The FeoA-like domain-containing ferrous iron transporter protein from a Gemmatimonadota bacterium poses a problem of mixed chemistry. At the site considered here, aromatic and aliphatic side chains lie among glutamate, aspartate and arginine residues, so a binder must cover nonpolar surface while leaving nearby charges either paired or solvated.

The target sequence, which may be one domain of the protein, is: MTFDFILRYVEMRPIQSANHDPTATEPHLVDITLREVVELVRIDLPADQMEPLLERGLLPGCQLCPVRQSPSGDPIVMVDGTLLAIRHEVARCLCVRRPGSNGA

The starting design is a helical minibinder of 84 residues: NREVDRVLRILQATAGEVPERRFIGMFPLLAEGATSPRERMEATRRGIRVLVRQLAFRYRQKTGIRISEELKQEATNRLVAAVQ

Predicted starting complex, target first:
Amino acid sequence: MTFDFILRYVEMRPIQSANHDPTATEPHLVDITLREVVELVRIDLPADQMEPLLERGLLPGCQLCPVRQSPSGDPIVMVDGTLLAIRHEVARCLCVRRPGSNGA
Amino acid sequence: NREVDRVLRILQATAGEVPERRFIGMFPLLAEGATSPRERMEATRRGIRVLVRQLAFRYRQKTGIRISEELKQEATNRLVAAVQ
Repeated sequence: MTFDFILRYVEMRPIQSANHDPTATEPHLVDITLREVVELVRIDLPADQMEPLLERGLLPGCQLCPVRQSPSGDPIVMVDGTLLAIRHEVARCLCVRRPGSNGA
Repeated sequence: NREVDRVLRILQATAGEVPERRFIGMFPLLAEGATSPRERMEATRRGIRVLVRQLAFRYRQKTGIRISEELKQEATNRLVAAVQ
């Protein structure tokens, strides 16, 4: 059953590697120009606010592409072929990385 | 019962249409800060619930078919039992 891979991750210790450079200024979704494809790195929100995003496919490692803004300035992003409107306040908490970009 | 089995098959098929890497980071992220066996178990249940709901969302986006909240909960319960 496809869900058997869950067993592998159930036994994993929560390990956050030092792949994040805490001394670097990290771009957030609000900093990304339209049509720029980026990778979601981290969600800086409490778990209860994070879960609705995870349910819609906003996972660390996924690709995001802001395609337009709503009239209120909220980014509308493409995730896995689905458009998702993200409140500006939430978008400020979504850390992203441009492909191949690790330096400043 | 038969409906839950059908839902599980739908969710399994939906998961097979998505690259595995879409799910890799979800469980460690939700388990972050869990230090006791009880906390890890709760993080696992939360992760399975989120996975079921994400797959149901993907299915709805593809087909327009909504899986009821009751059936999603039953599917979640079945998967939690299978992991334990």

All structures and binding outcomes described here are computational estimates, and none has been measured. Each step makes one change to the working design, the best-ranked sequence up to that point, and is compared with it.

## Step 1: F27Y

Binder F27, on helix 2, rests against target Y9, and the change adds a hydroxyl to its ring. The variant ranks worse and is set aside. Y27 keeps Y9 and reaches target M12, but among other shifts, binder I24 loses Y9 and binder V83 loses target L7. Accommodating the hydroxyl may disturb the surrounding packing.

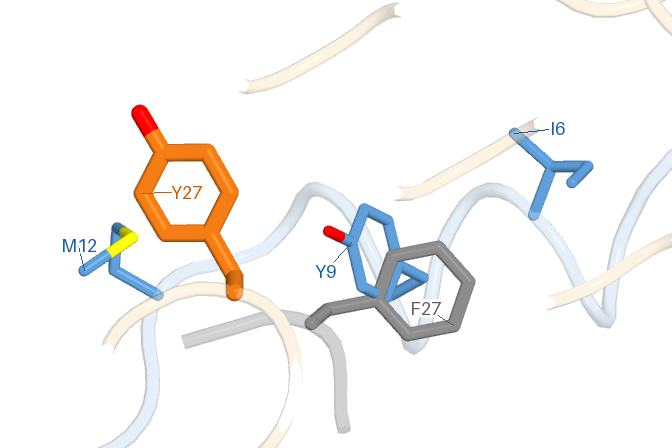
F27Y is shown with the old side chain in gray, the new one in orange, and target I6, Y9 and M12 in blue. Each close-up shows one of several predicted models, with close polar atoms joined by dashes; some don't hold up in repeat predictions, and the text doesn't count them.

## Step 2: A15P

Proline replaces binder A15, a helix 1 residue with no persistent target contact. The result is a predicted loss, so alanine stays. P15 makes no lasting contact either, while the interface shifts elsewhere, with target I6 gaining binder F23 and losing binder L51. Proline lacks the amide hydrogen used in helical hydrogen bonding, so backbone distortion is a plausible cause.

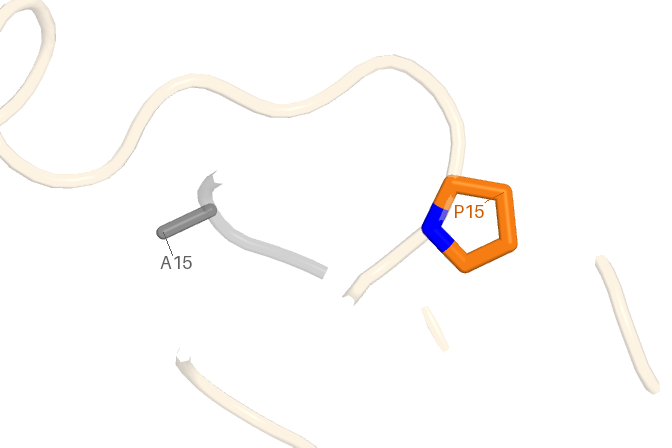
A15P is shown with the old binder laid onto the new pose and no target residue near enough to draw.

## Step 3: L55Y

On helix 3, binder L55 lies against target F3 and is changed to tyrosine. This design underperforms in silico and is dropped. Y55 has no stable contact with the target, suggesting that the larger, more polar ring does not fit where leucine meets F3.

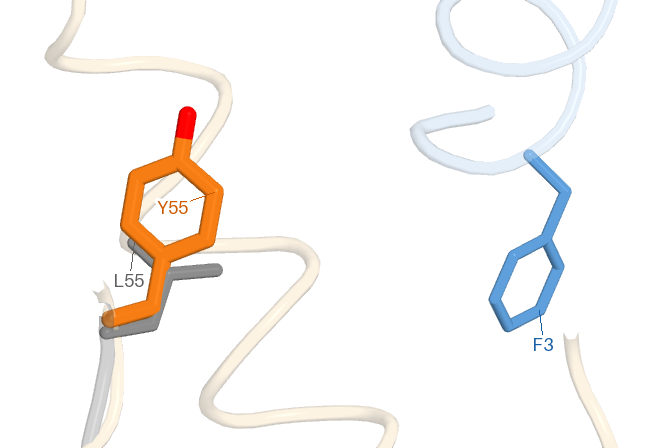
L55Y is shown beside target F3.

## Step 4: L11A

Binder L11 meets the same target F3 from helix 1 and is shortened to alanine. The ranking is essentially unchanged, and the working design keeps leucine. A11 no longer reaches F3, and other losses include the salt bridge from binder R22 to target D80. New contacts may compensate: binder P19 meets target F5, and binder R40 hydrogen-bonds to the backbone of target V10.

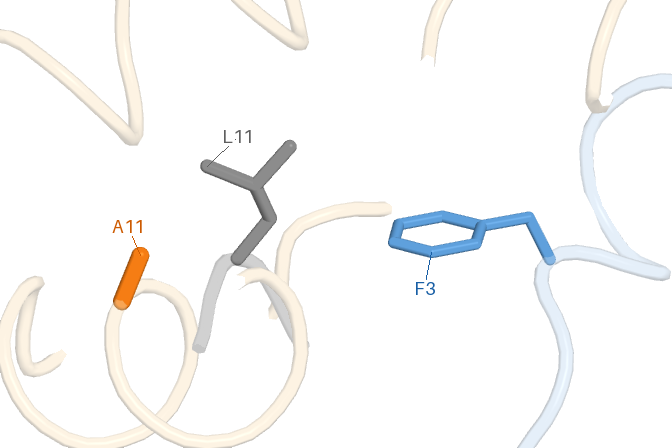
L11A is shown beside target F3.

## Step 5: L29Y

Binder L29, on helix 2, sits against target M50 and P60. With tyrosine in its place, the design is expected to be a weaker binder and is not retained. Y29 keeps both partners and adds a hydrogen bond to the backbone of target V41. The contacts do not explain the loss, though a rigid ring may fit this surface less comfortably than leucine.

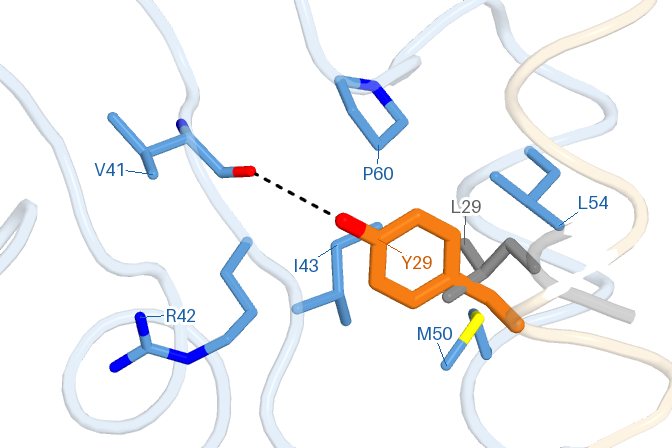
L29Y is shown among target V41, R42, I43, M50, L54 and P60.

## Step 6: Q12E

Binder Q12, on helix 1, touches target T2 and F3; glutamate gives it a negative charge with little change of shape. The variant outperforms the start in silico and becomes the working design. E12 stays against T2 but loses F3 in this model, and binder R22 gains target C62. The carboxylate may suit the target's amino-terminal end, where the beginning of a helix typically offers hydrogen-bond donors and partial positive charge.

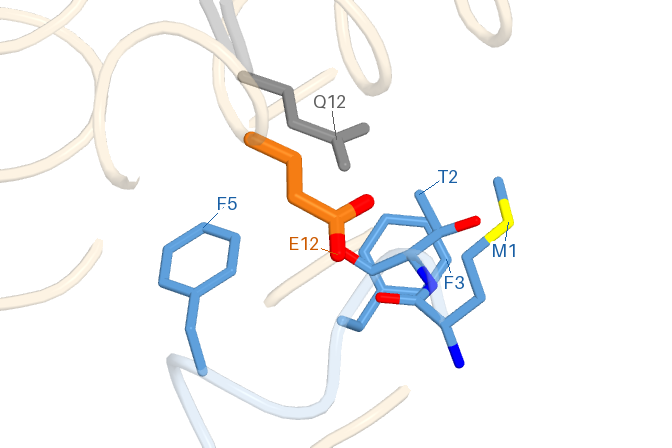
Q12E is shown with target M1, T2, F3 and F5.

## Step 7: Q61K

In the working design, binder Q61 on helix 3 hydrogen-bonds to target T82. Changing it to lysine leaves the ranking about level, so glutamine remains. K61 keeps the bond to T82 and adds one to the backbone of target D80, with minor packing shifts elsewhere. The added bond may do little more than replace one to water.

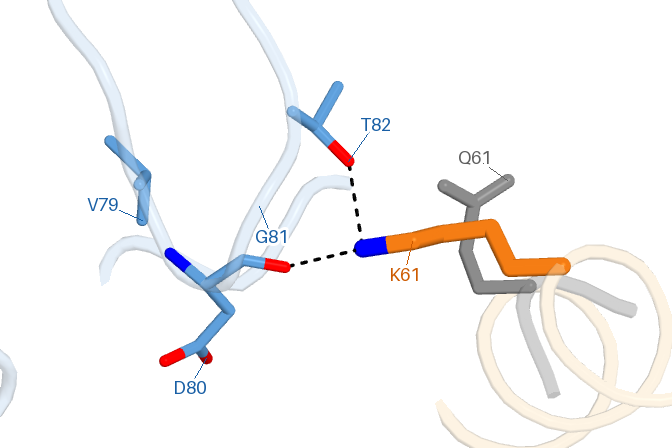
Q61K is shown with target V79, D80, G81 and T82.

## Step 8: L30R

Binder L30, on helix 2, makes a nonpolar contact with target L54 and is changed to arginine. The predicted loss is large, and the change is discarded. The complex cannot be modelled reliably, so the new contacts are uncertain. A likely explanation is the cost of placing a long, charged side chain against hydrophobic surface.

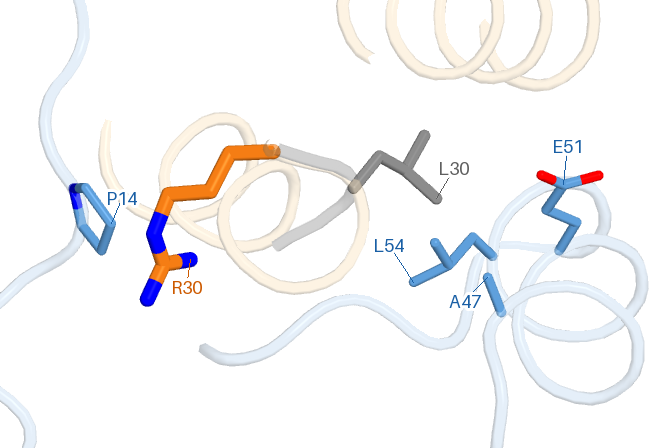
L30R is shown with target P14, A47, E51 and L54.

## Step 9: V50L

From helix 3, binder V50 nestles against target E51, L54 and E55. Leucine, larger by one carbon, ranks worse here, and valine is kept. L50 retains E51 and E55 but loses L54, and binder R46 loses its packing with E51. The longer side chain probably sits less snugly against this target helix.

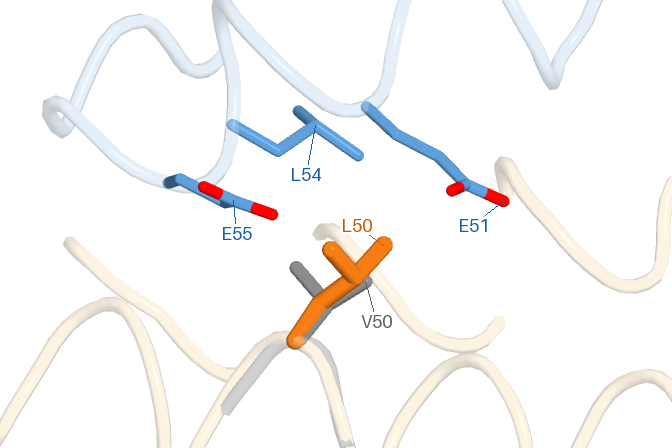
V50L is shown against target E51, L54 and E55.

## Step 10: L30V

Binder L30, in contact with target L54, now becomes valine. The variant underperforms in silico, leaving the working design as it is. V30 only grazes target A47, E51 and L54, and binder I24 loses target Y9. Together with the arginine result, this suggests that the position needs both nonpolar character and the reach of leucine.

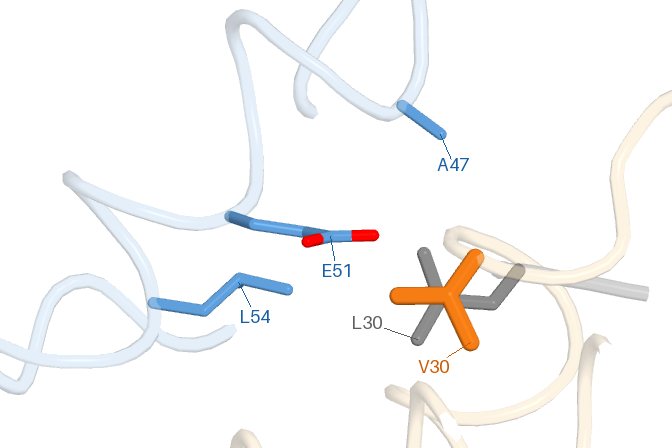
L30V is shown with target A47, E51 and L54.

## Step 11: I24L

Binder I24, which leans on target Y9 from helix 2, is exchanged for its isomer leucine. No clear gain or loss is predicted, and isoleucine stays. L24 has no consistent target contact; binder A82 gains target F3, while binder R22 loses target C62. The contact between I24 and Y9 therefore appears dispensable, making it an unlikely sole cause of the losses with F27Y and L30V.

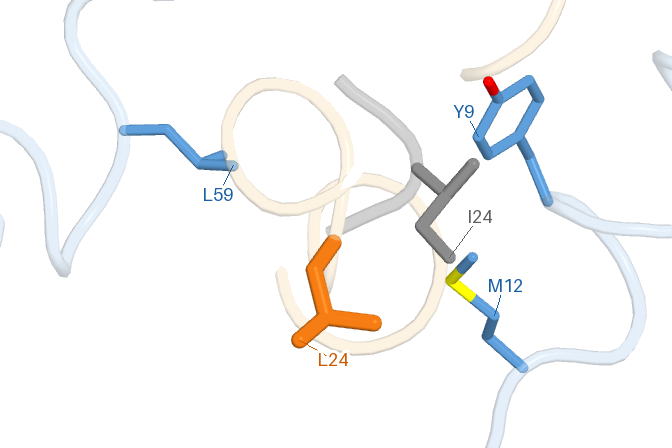
I24L is shown with target Y9, M12 and L59.

## Step 12: V50I

Isoleucine extends binder V50, the neighbor of target E51, L54 and E55, while preserving its branching near the backbone. This design is expected to be a weaker binder and is set aside. I50 touches the same residues, so the contacts offer no explanation. Since leucine also ranks worse, the space may simply be sized for valine.

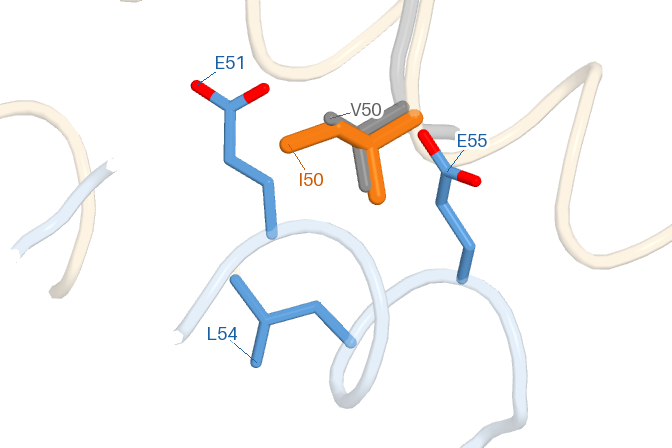
V50I is shown against target E51, L54 and E55.

## Step 13: L29F

Phenylalanine replaces binder L29 at its contact with target M50 and P60. The variant ranks far worse, and leucine is retained. F29 still meets both residues, but binder R22 loses target C62 and binder R46 loses its packing with target E51. Both aromatic replacements thus underperform in silico, which points to ring shape or bulk. Tyrosine's hydrogen bond may offset part of that penalty.

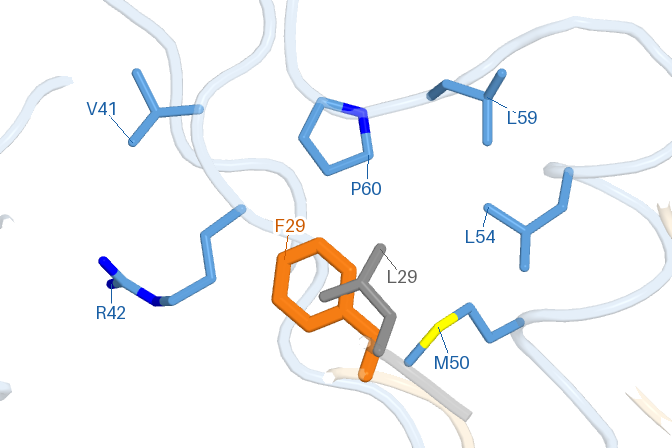
L29F is shown among target V41, R42, M50, L54, L59 and P60.

## Step 14: F57R

Binder F57, on helix 3, lies against target R56 and is changed to arginine. The outcome is a predicted gain, and F57R joins Q12E in the working design. R57 remains against R56, bringing like charges close, so the local contact does not readily explain the gain. Arginines can stack when water screens their charges, which may make the pairing tolerable. The benefit could lie elsewhere, as binder R22 gains target L59 and G61, and binder F23 also reaches L59.

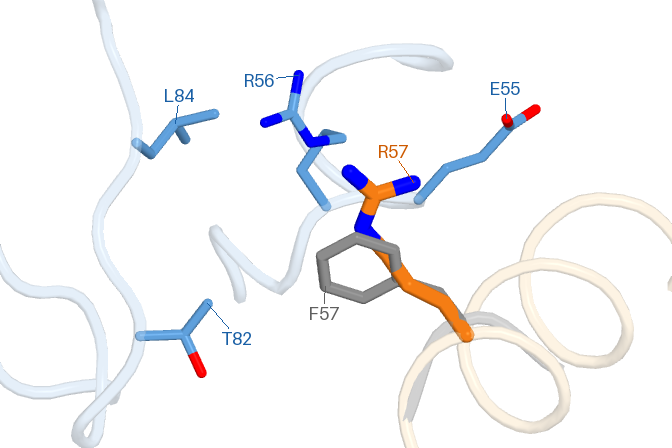
F57R is shown with target E55, R56, T82 and L84.

## Step 15: P28E

Binder P28, on helix 2, has no sustained target contact and becomes glutamate. The design ranks better, and the change is carried forward. E28 only brushes target Y9, but binder E12, F27 and L29 gain target M1, I6 and R42, respectively, while binder L30 loses target A47. The effect is probably indirect: removing proline may let the helix settle its neighboring side chains against the target.

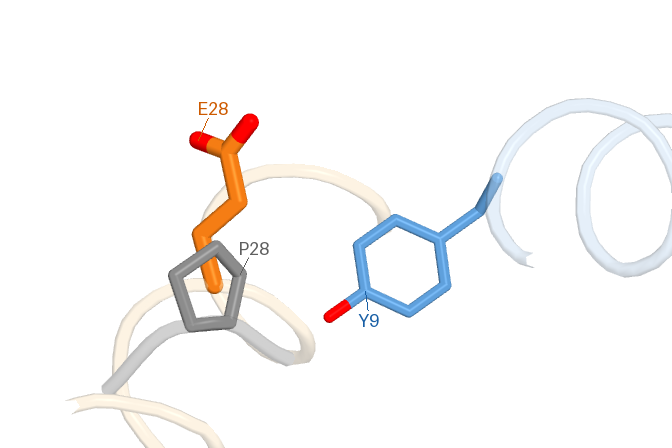
P28E is shown beside target Y9.

## Step 16: R46H

Binder R46, on helix 3, forms a salt bridge with target E51 and is replaced by the shorter, mostly neutral histidine. The two designs rank about equally, so arginine stays. H46 makes only marginal contact with E51, and binder I24 and L29 lose target F5 and R42, respectively. The salt bridge seems to contribute little, perhaps because water competes for both charges.

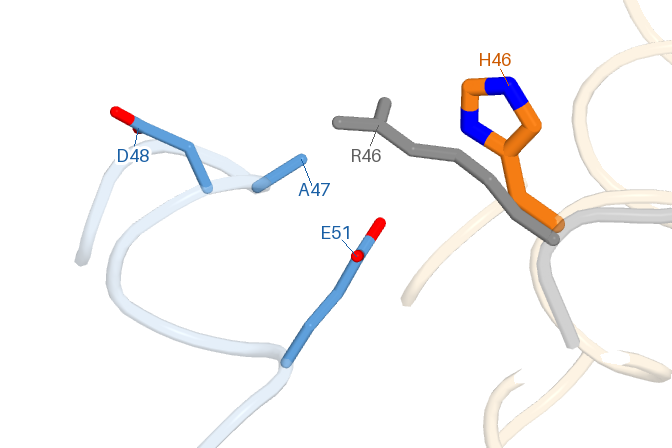
R46H is shown with target A47, D48 and E51.

## The final design and the target's preferences

The best design overall carries Q12E/P28E/F57R: NREVDRVLRILEATAGEVPERRFIGMFELLAEGATSPRERMEATRRGIRVLVRQLARRYRQKTGIRISEELKQEATNRLVAAVQ

It ranks far better than the start, and its interface is predicted with confidence. In this model, binder E12 touches target M1, T2 and F3 and hydrogen-bonds to both the backbone and the side chain of T2.

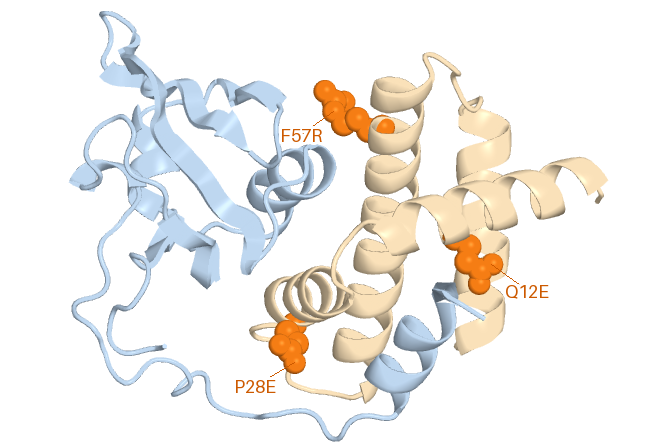
The final complex is shown with the target in pale blue, the binder in pale orange and the Q12E/P28E/F57R side chains as orange spheres.

The predictions favor a closely fitted nonpolar center. They prefer leucine at binder position 29 against target M50 and P60, leucine at 30 against target L54, and valine at 50 against target E51, L54 and E55. Along the target's amino-terminal helix, they favor phenylalanine at binder position 27 beside Y9 and leucine at 55 beside F3.

Around this center, the predictions favor glutamate at binder position 12 near target T2, glutamate over proline at 28, and arginine over phenylalanine at 57, the last two possibly acting indirectly. Modelled salt bridges join binder E20 to target R8, binder R49 and R53 to target E55, and binder R22 and R58 to target D80, although no step changes these residues. Binder positions 11, 24, 46 and 61 each tolerate the replacement tried.

The changes to avoid in the binder, as far as the predictions show, are aromatic rings at 29, arginine or the shorter valine at 30, added bulk at 50, tyrosine at 27 or 55, and proline at 15.